# Reading an antibody interface on a DUF4258 protein, one substitution at a time

The target is a DUF4258 domain-containing protein from the Brucella/Ochrobactrum group, and the binder is an antibody Fv made of VH and VL. Structures and outcomes alike are computed here; no binding has been measured.

Target sequence: MNLTAHASARMQQRAFPRHVVEAIMQYGAGQIVRGAESIMLDRRALRMAAEVDNRLAIELERYRGAYVIVGDSGQIVAVARRKRRLKH

Starting design, VH and VL: VH: QVHLQQSGAELLRPGTSVKMSCKASGYININLILGWTKQRPGHGLEWIGDINLYYRQINYNEKFKGKATLTADKSSSTAYMQFSSLTSEDSAIYYCARAVPLLSSGQFYVYWGQGTSVTVSS VL: DIILTQDELSNPVTSGESVSISCRSSKSLVDSDGNTNLNWFLQRPGQSPQLLIYLASNRLSGVSDRFSGSGSGTDFTLEISRVKAEDVGVYYCQQRLESPLTFGGGTKLEIK

Co-folded model of the target and the binder:
């Protein structure tokens, strides 16, 4: 897992364990936002995690809506949670 | 459902090369990591290396550097492993496996392909 | 490289018995986060390896509760209770603490 200094600091501030960040990268749904890839832990991602390990999915529930921003070479640029409930 | 399909058995002469494939299907994302292992009869399992197919991050067991070359085609979700200068010691079953995160940090080989049998005959 | 040593079982096992399979590492497998980086795989005859236990004691979802992993540091045990015909195969321990990843030599389980 490749981290920038900014992303590493944000992980500590937001209390994102490394395995949660890795799970977002593995199971999350991606989209391009402002030229970077955003990967979010949504309901589908949690269902896929449950197929691998139900205990993992249970742990990840508290992180639903968390996302990572990924740079062109696979480095994690940012890790955050959404503060709003939903977008259309 | 995750599935790994490996290429078919190979019968080869010493001194030649071989390129085998591992195609991932089912649940696919940008963090697709495939690892390769070698199994010779009586020698157990040896890890060769792994590759992230989308970002092309490659790690080799030093023992296999120069012997094995890992590549990928991300558009087809296929990883390749090429062995050069084949000898009888390269006769083995080669497995690919997909690494996924579990309850702790790191990656674990949960999904395995069926294996590719390589026989190098003198 | 980290060397994993597995003992052989001396005799085939009677169906329904319990069996213990050992693995010993040349160095501690505990990382700086406190995780014990030892996994257990089963390879049934003619099949690919199958992950059973990760990080010494965690059963992968879908693995029978007859399998139990224990140990820390350098000494590890896989316990199999009420052994069944489907448990026949070779059991490998595998370390993930350091590159290169390494496997033990395997322990063959046979039923008489």
């Amino acid at each position: 897992m490749n981290l920038t200094a900014h992303a590493s600091a944000r992980m500590q501030q937001r209390a994102f364990p490394r395995h949660v960040v890795e799970a977002i990268m593995q199971y999350g749904a991606g989209q391009i936002v402002r030229g970077a890839e955003s990967i979010m832990l949504d309901r589908r991602a949690l269902r896929m995690a449950a197929e691998v390990d139900n205990r993992l999915a249970i742990e990840l529930e508290r992180y639903r809506g968390a996302y990572v921003i990924v740079g062109d070479s696979g480095q994690i640029v940012a890790v955050a949670r959404r503060k709003r409930r939903l977008k259309h | 459902q995750v599935h790994l399909q490996q290429s078919g058995a190979e019968l080869l002469r010493p001194g030649t090369s071989v390129k085998m494939s591992c195609k991932a299907s089912g649940y696919i994302n940008i963090n697709l990591i495939l690892g390769w292992t070698k199994q010779r009869p009586g020698h157990g399992l040896e890890w060769i290396g792994d590759i992230n197919l989308y970002y092309r991050q490659i790690n080799y067991n030093e023992k296999f550097k120069g012997k094995a070359t890992l590549t990928a085609d991300k558009s087809s979700s296929t990883a390749y492993m090429q062995f050069s200068s084949l000898t009888s010691e390269d006769s083995a079953i080669y497995y690919c496996a997909r690494a996924v995160p579990l309850l702790s940090s790191g990656q674990f080989y949960v999904y395995w392909g069926q294996g590719t049998s390589v026989t190098v005959s003198s | 490289d980290i060397i994993l040593t597995q003992d052989e079982l001396s005799n085939p096992v009677t169906s329904g018995e319990s069996v213990s399979i050992s693995c010993r590492s040349s160095k501690s497998l505990v990382d700086s986060d406190g995780n014990t980086n030892l996994n257990w795989f089963l390879q049934r005859p003619g099949q690919s390896p199958q992950l059973l236990i990760y990080l010494a004691s965690n059963r992968l979802s879908g693995v029978s509760d007859r399998f139990s992993g224990s140990g820390s540091g350098t000494d590890f045990t896989l316990e199999i209770s009420r052994v069944k015909a489907e448990d026949v195969g070779v059991y490998y321990c595998q370390q993930r603490l350091e590159s290169p990843l390494t496997f033990g030599g395997g322990t063959k389980l046979e039923i008489k």

Residues are numbered sequentially along each chain as shown, not by an antibody scheme.

The site on the target is largely helical. One stretch offers R18, H19, E22, A23, M25, Q26 and Y27; another offers R44, A45, M48, A50, E51, V52, N54, R55, L56 and E59, with D53 in a loop between. Strand residues G30, E37 and I39 and loop residues G28, A29, S73 and G74 complete it. It therefore mixes charge, greasy patches and exposed backbone. In the starting model, VH covers most of this surface, while VL reaches D53 and R55. Each trial below is compared with the baseline, meaning the best design so far.

1. V100 sits in CDR-H3 of VH. What does V100R do? The modelled interface deteriorates, and the baseline stays. V100 rests against target Q26, whereas the model gives no reliable placement for the arginine. A long, charged side chain is probably a poor substitute for a small, greasy one here.

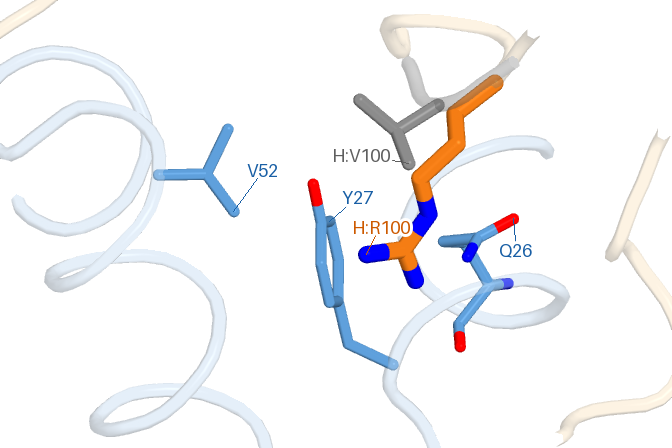
VH V100R laid onto the earlier design's pose, with the old side chain gray, the new one orange, and target Q26, Y27 and V52 blue. Throughout, dashed lines are the polar contacts of just the one model drawn; only those that persist from model to model count as bonds in the text.

2. Further along CDR-H3, can glycine give way to a large aromatic residue, G106Y in VH? It comes out behind in the prediction, so G106 is kept. The glycine's backbone hydrogen-bonds to target E22, and the tyrosine's position is left unresolved. Its bulk may disturb the loop's close approach.

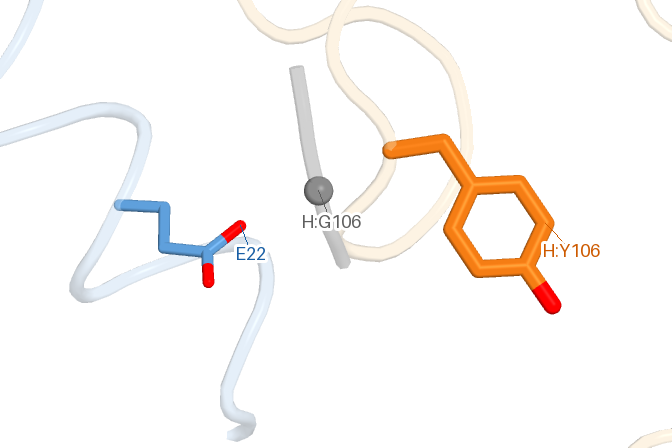
VH G106Y, shown with target E22.

3. In CDR-L2 of VL, what follows from N58Y? Predicted affinity increases, and the variant becomes the new baseline. N58 only grazes target R55, while Y58 packs against it. A broad aromatic ring plausibly suits the arginine better than a short polar group. There are costs: VL R59 now lies near R55, like charge facing like, and VH Y55 loses its packing on target S73.

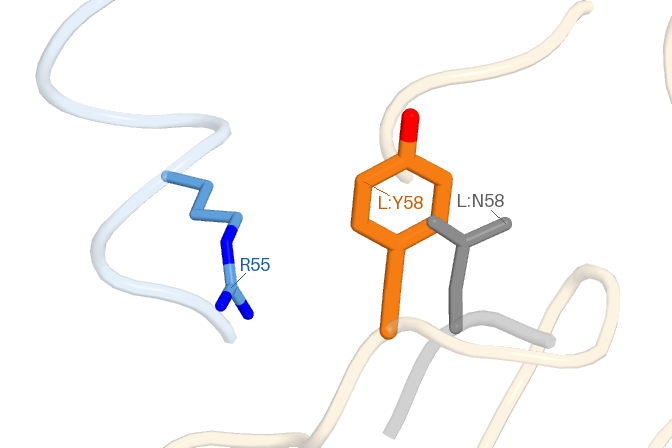
VL N58Y, shown with target R55.

4. Does S61, also in CDR-L2, tolerate a longer, charged replacement, S61K in VL? This is predicted to weaken binding greatly, and the baseline stands. The serine side chain hydrogen-bonds to the backbone of target A50, D53 and N54, while its own backbone pairs with that of V52. No dependable pose emerges for the lysine, which is probably too long for so close a contact.

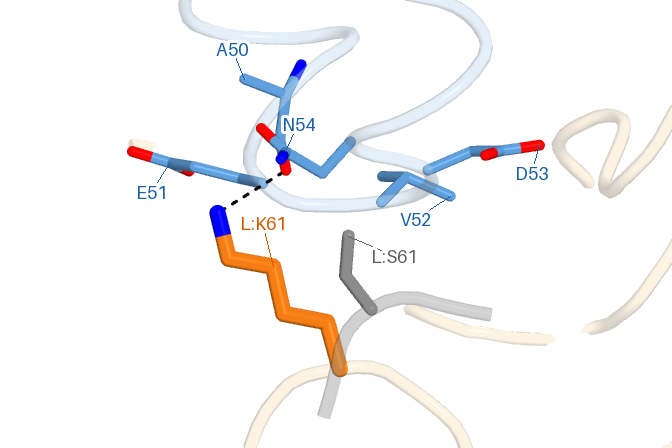
VL S61K, shown with target A50, E51, V52, D53 and N54.

5. Now three substitutions together: P101I/Y111K in CDR-H3 of VH and R59K in CDR-L2 of VL. How does the set fare? Far worse in the prediction, and it is dropped. In the baseline, P101 packs on target E22, A23 and Q26 and makes a backbone hydrogen bond to Y27. Y111 touches V52 lightly, and R59 sits near R55 without a favorable contact. None of the replacements is placed with confidence. Losing the proline's contacts may matter, but the trial cannot separate the three.

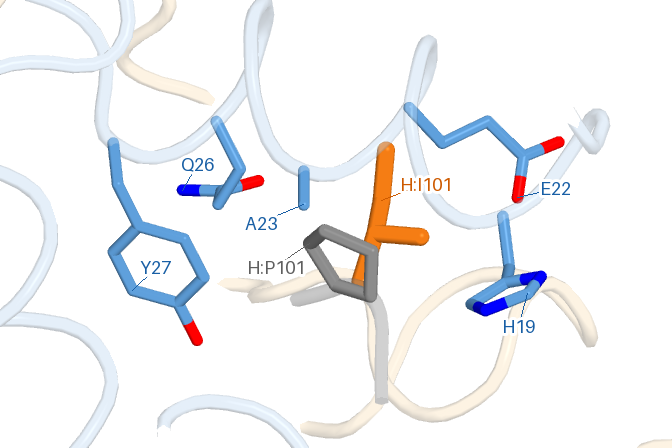
VH P101I, shown with target H19, E22, A23, Q26 and Y27.

6. Y54 of VL is a framework residue beside the CDRs. What if it becomes asparagine, Y54N? The modelled interface gets worse, and the tyrosine remains. Y54 both hydrogen-bonds to target D53 and packs on it; the asparagine has no trustworthy position. Asparagine is polar too, but it is shorter and lacks the ring, which may be why it falls short.

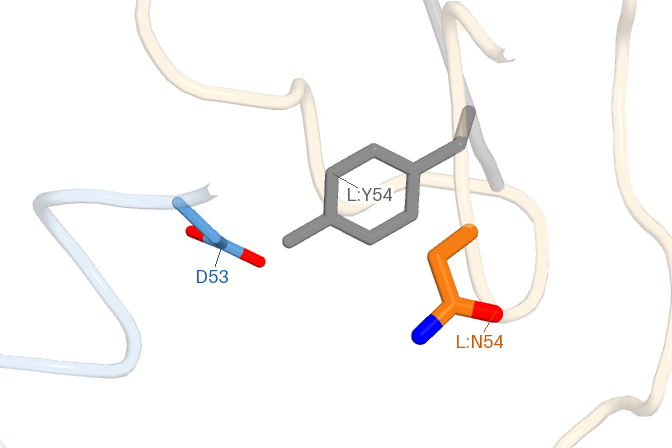
VL Y54N, shown with target D53.

7. In CDR-H1 of VH, would a large aromatic side chain serve in place of asparagine, N29W? Predicted affinity decreases sharply, and N29 is retained. Its side chain hydrogen-bonds to the backbone of target M25 and Q26 and also packs on Q26. Tryptophan, much bigger and mostly greasy, is a poor stand-in for those polar contacts, and the model cannot place it firmly.

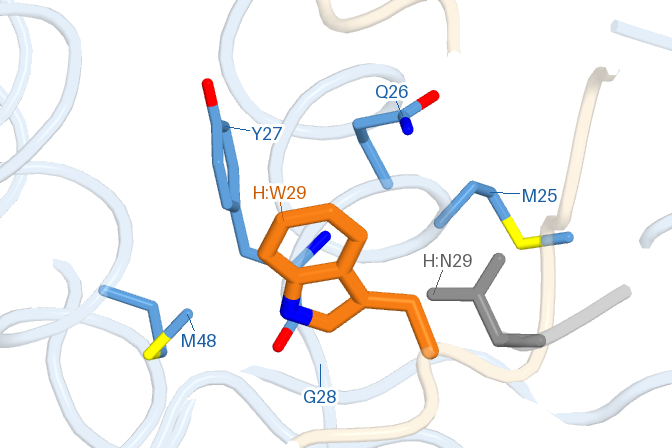
VH N29W, shown with target M25, Q26, Y27, G28 and M48.

8. Next door, what does exchanging a greasy residue for a charged one do, I30R in VH? Almost nothing: the prediction is level with the baseline, which is not replaced. I30 packs on target M25, I39 and V70. R30 instead forms a salt bridge with E37 and packs on it. Elsewhere, VH Y55 loses a hydrogen bond to the backbone of G74, and VL S61 loses those to A50 and V52. Gain and loss may roughly cancel.

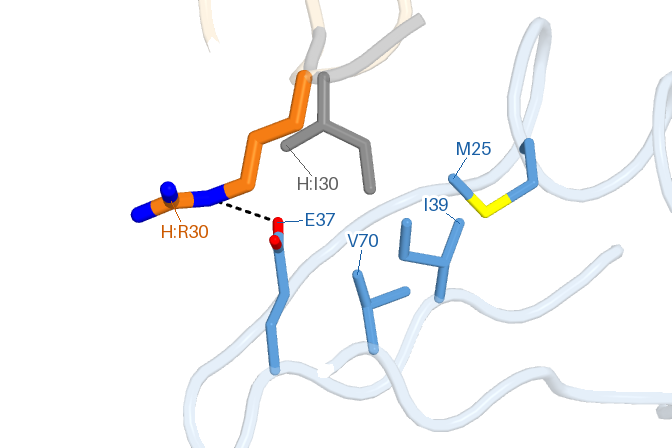
VH I30R, shown with target M25, E37, I39 and V70.

9. Consider N31S in CDR-H1 of VH with Y54R/R59E in VL. Is the combination an advance? No, it comes out behind, and the baseline holds. N31 had packed on target M25, Y54 had bonded to and packed on D53, and R59 had sat near R55. All three new side chains lack a confident placement. Opposite charges facing D53 and R55 look attractive on paper, yet they do not rescue the set, and no single substitution can be blamed.

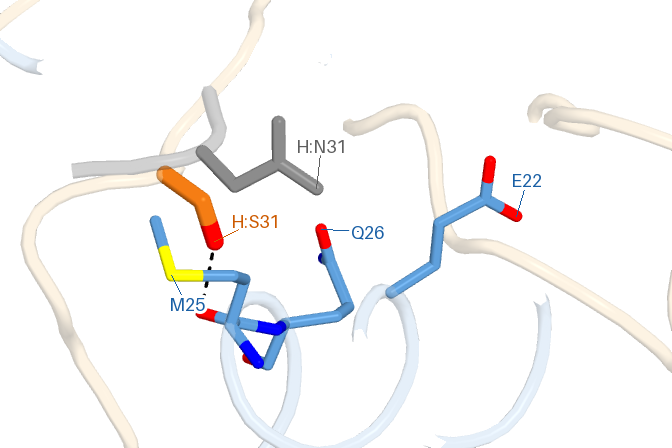
VH N31S, shown with target E22, M25 and Q26.

10. Can one positive charge usefully replace another at the base of CDR-H3, R98K in VH? It is predicted to strengthen binding, and K98 enters the baseline. R98 hardly meets target Q26, while K98 hydrogen-bonds to it. VH N29 also shifts, gaining a hydrogen bond to the backbone of G28 but losing its packing on Q26. The charge is unchanged, so the new polar contact is the likelier source of the gain.

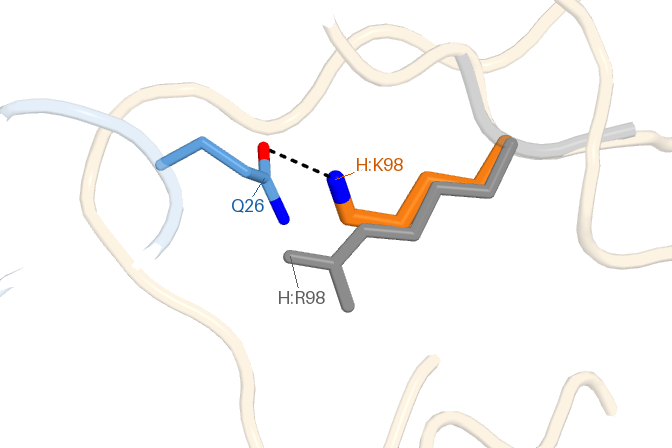
VH R98K, shown with target Q26.

11. What happens when CDR-H1 trades a polar side chain for a greasy one, N31L in VH? The variant comes out ahead and is the new baseline. N31 packs on target M25 and hydrogen-bonds to Q26; L31 gives up that bond but packs on E22, M25 and Q26. Nearby, VH L103 gains packing on L56 and S105 on R18, though L103 loses a backbone hydrogen bond to H19. Greasy contact with M25 probably helps.

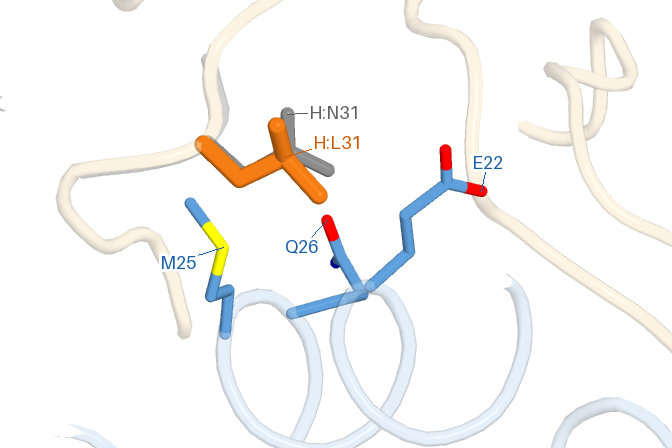
VH N31L, shown with target E22, M25 and Q26.

12. Arginine returns at position 30, with company: I30R/L53P/S105L, all in VH. Does the group help? The modelled interface deteriorates, and the group is rejected. R30 does gain a salt bridge with target E37 and hydrogen bonds to the backbone of M25 and G28. Position 53 has no lasting contact before or after. S105, however, packs on R18 and H19 and hydrogen-bonds to E22, all of which L105 loses. That loss may contribute, but the whole pose moves, so the cause stays open.

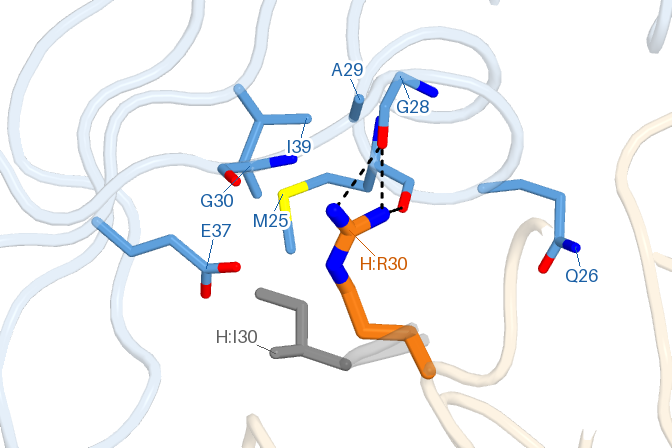
VH I30R, shown with target M25, Q26, G28, A29, G30, E37 and I39.

13. What of I30T/S104G in VH with L60F in VL? The prediction is much worse, and the baseline is unchanged. T30 keeps none of I30's packing on target M25, I39 and V70. S104 and L60 were marginal contacts, and their replacements add little. The pose shifts, costing L31's packing on Q26 and V110's on V52. Small, polar threonine may simply cover too little, though the three changes remain entangled.

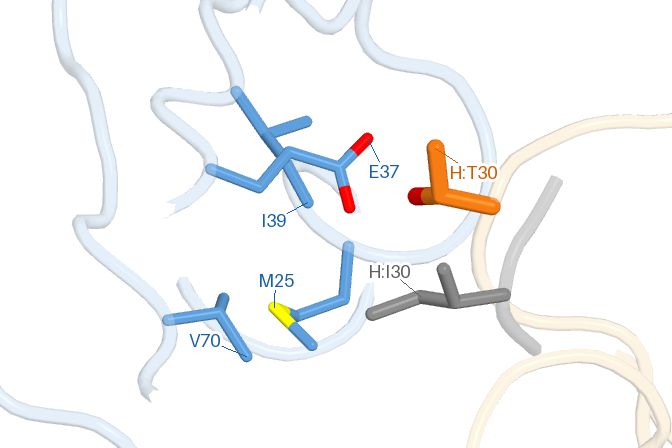
VH I30T, shown with target M25, E37, I39 and V70.

14. Try K98R in VH with Y58E/S61N in VL. Does the trio hold up? It is predicted to weaken binding severely, and it goes no further. R98 loses the hydrogen bond to target Q26. E58 exchanges packing on R55 for a salt bridge. N61 keeps a hydrogen bond to the backbone of A50 but loses those to V52, D53 and N54. The pose also moves. Evidently one new salt bridge does not offset the rest, whichever change costs most.

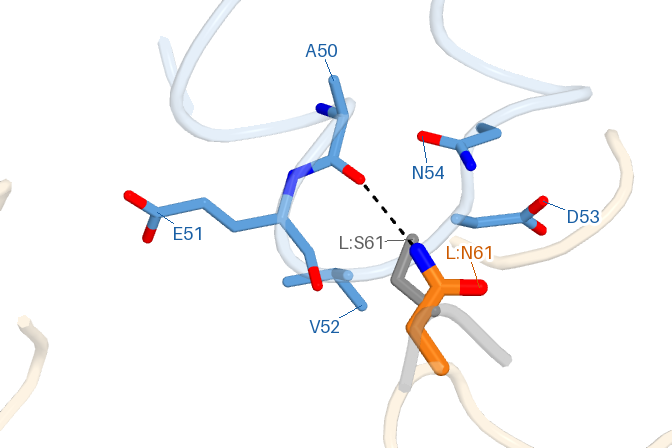
VL S61N, shown with target A50, E51, V52, D53 and N54.

15. In CDR-H2, does losing an aromatic ring matter, Y55Q in VH? The outcome is a tie, and Y55 stays. It only skims target I76, whereas Q55 packs on M1, N2 and G74 and hydrogen-bonds to the backbone of N2 and G74. These extra contacts bring no predicted gain, and the model does not show why.

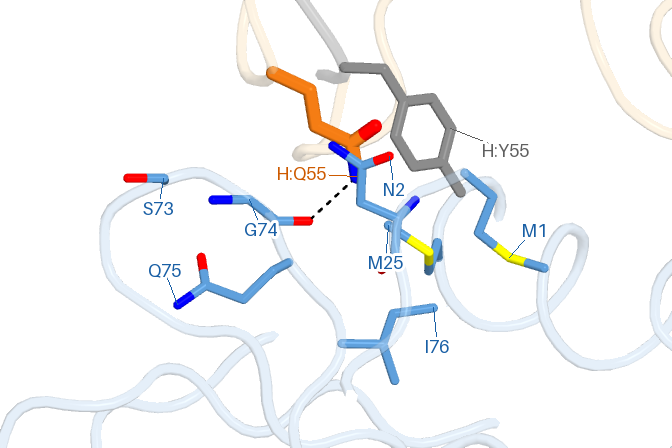
VH Y55Q, shown with target M1, N2, M25, S73, G74, Q75 and I76.

16. Is there anything to win from a slightly larger greasy residue in CDR-H3, V110L in VH? The prediction barely moves, and the valine is kept. Both side chains pack on target V52. Similar chemistry probably gives a similar result.

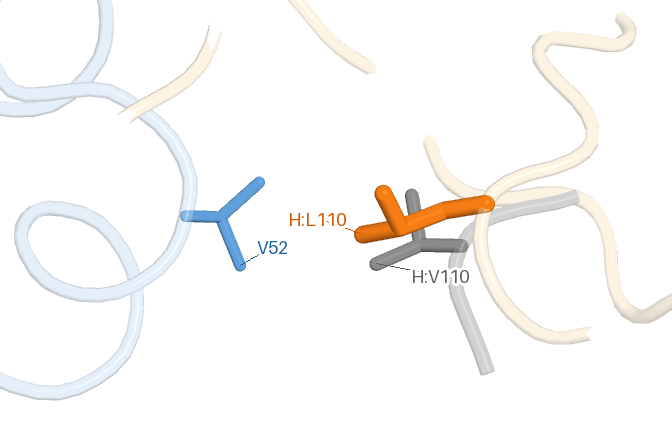
VH V110L, shown with target V52.

17. Three VH substitutions arrive at once: I28T/I30R in CDR-H1 and L103Y in CDR-H3. Where does this leave the interface? Improved in the prediction, and the trio becomes the baseline. T28, replacing a residue without lasting contact, hydrogen-bonds to both side chain and backbone of target Q26. R30 forms a salt bridge with E37 and hydrogen-bonds to the backbone of M25 and G28. Y103 keeps L103's packing on R55, L56 and E59 and adds a backbone hydrogen bond to D53. Added polar contacts may explain the gain, but credit belongs to the set.

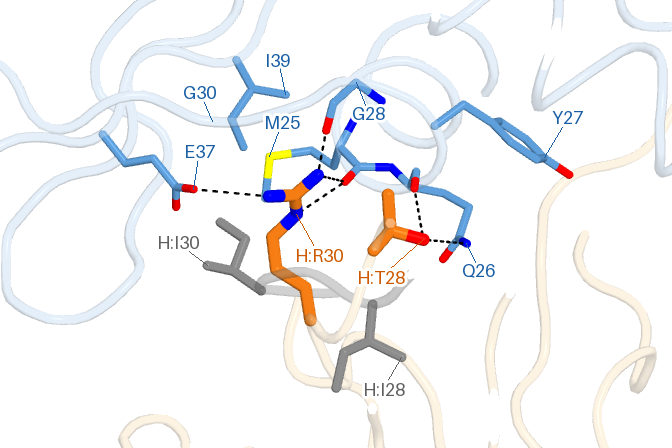
VH I30R and I28T, shown with target M25, Q26, Y27, G28, G30, E37 and I39.

18. Does the new tyrosine need its side chain, Y103G in VH? The result is a near match, so Y103 stays. G103 loses the packing on target R55, L56 and E59 but retains the backbone hydrogen bond to D53 and gains one to R55. VH S104 and VL Y54 also pick up hydrogen bonds to R55, which may compensate for the missing ring.

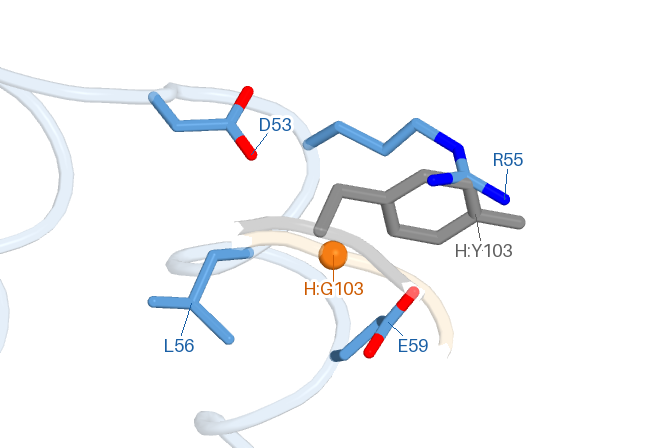
VH Y103G, shown with target D53, R55, L56 and E59.

The overall best is the design from trial 17, with I28T/N31L/I30R/R98K/L103Y in VH and N58Y in VL. It is predicted to bind far better than the start, and its modelled interface is confident.

Final design, VH and VL: VH: QVHLQQSGAELLRPGTSVKMSCKASGYTNRLLILGWTKQRPGHGLEWIGDINLYYRQINYNEKFKGKATLTADKSSSTAYMQFSSLTSEDSAIYYCAKAVPLYSSGQFYVYWGQGTSVTVSS VL: DIILTQDELSNPVTSGESVSISCRSSKSLVDSDGNTNLNWFLQRPGQSPQLLIYLASYRLSGVSDRFSGSGSGTDFTLEISRVKAEDVGVYYCQQRLESPLTFGGGTKLEIK

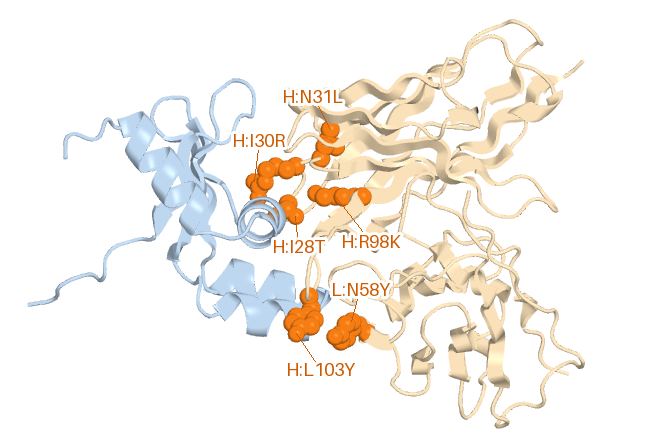
The whole final complex, with the target pale blue, the binder pale orange, and side chains that differ from the start as orange spheres.

What does this target want from a binder? Around M25 and Q26, the predictions favor a mixed CDR-H1: asparagine at VH 29 for its polar contacts, and leucine at 31 for greasy ones. Arginine at 30 can pair with E37, but alone it changes nothing, and it appears in both a better and a worse set. Threonine at 28 is supported only as part of a set.

In CDR-H3, they favor lysine at 98 to reach Q26, a small greasy residue at 100 and glycine at 106. Arginine at 100 and tyrosine at 106 are best avoided. Proline at 101 has good contacts, but it was never tested alone. Positions 55, 103 and 110 tolerate the single changes tried.

On VL, tyrosine at 54 serves D53, tyrosine at 58 covers R55, and serine at 61 suits the backbone from A50 to N54. Lysine at 61 is strongly disfavored. The wider caution is that a plausible new charge pair or extra hydrogen bond does not guarantee a better prediction; the contacts it displaces count too.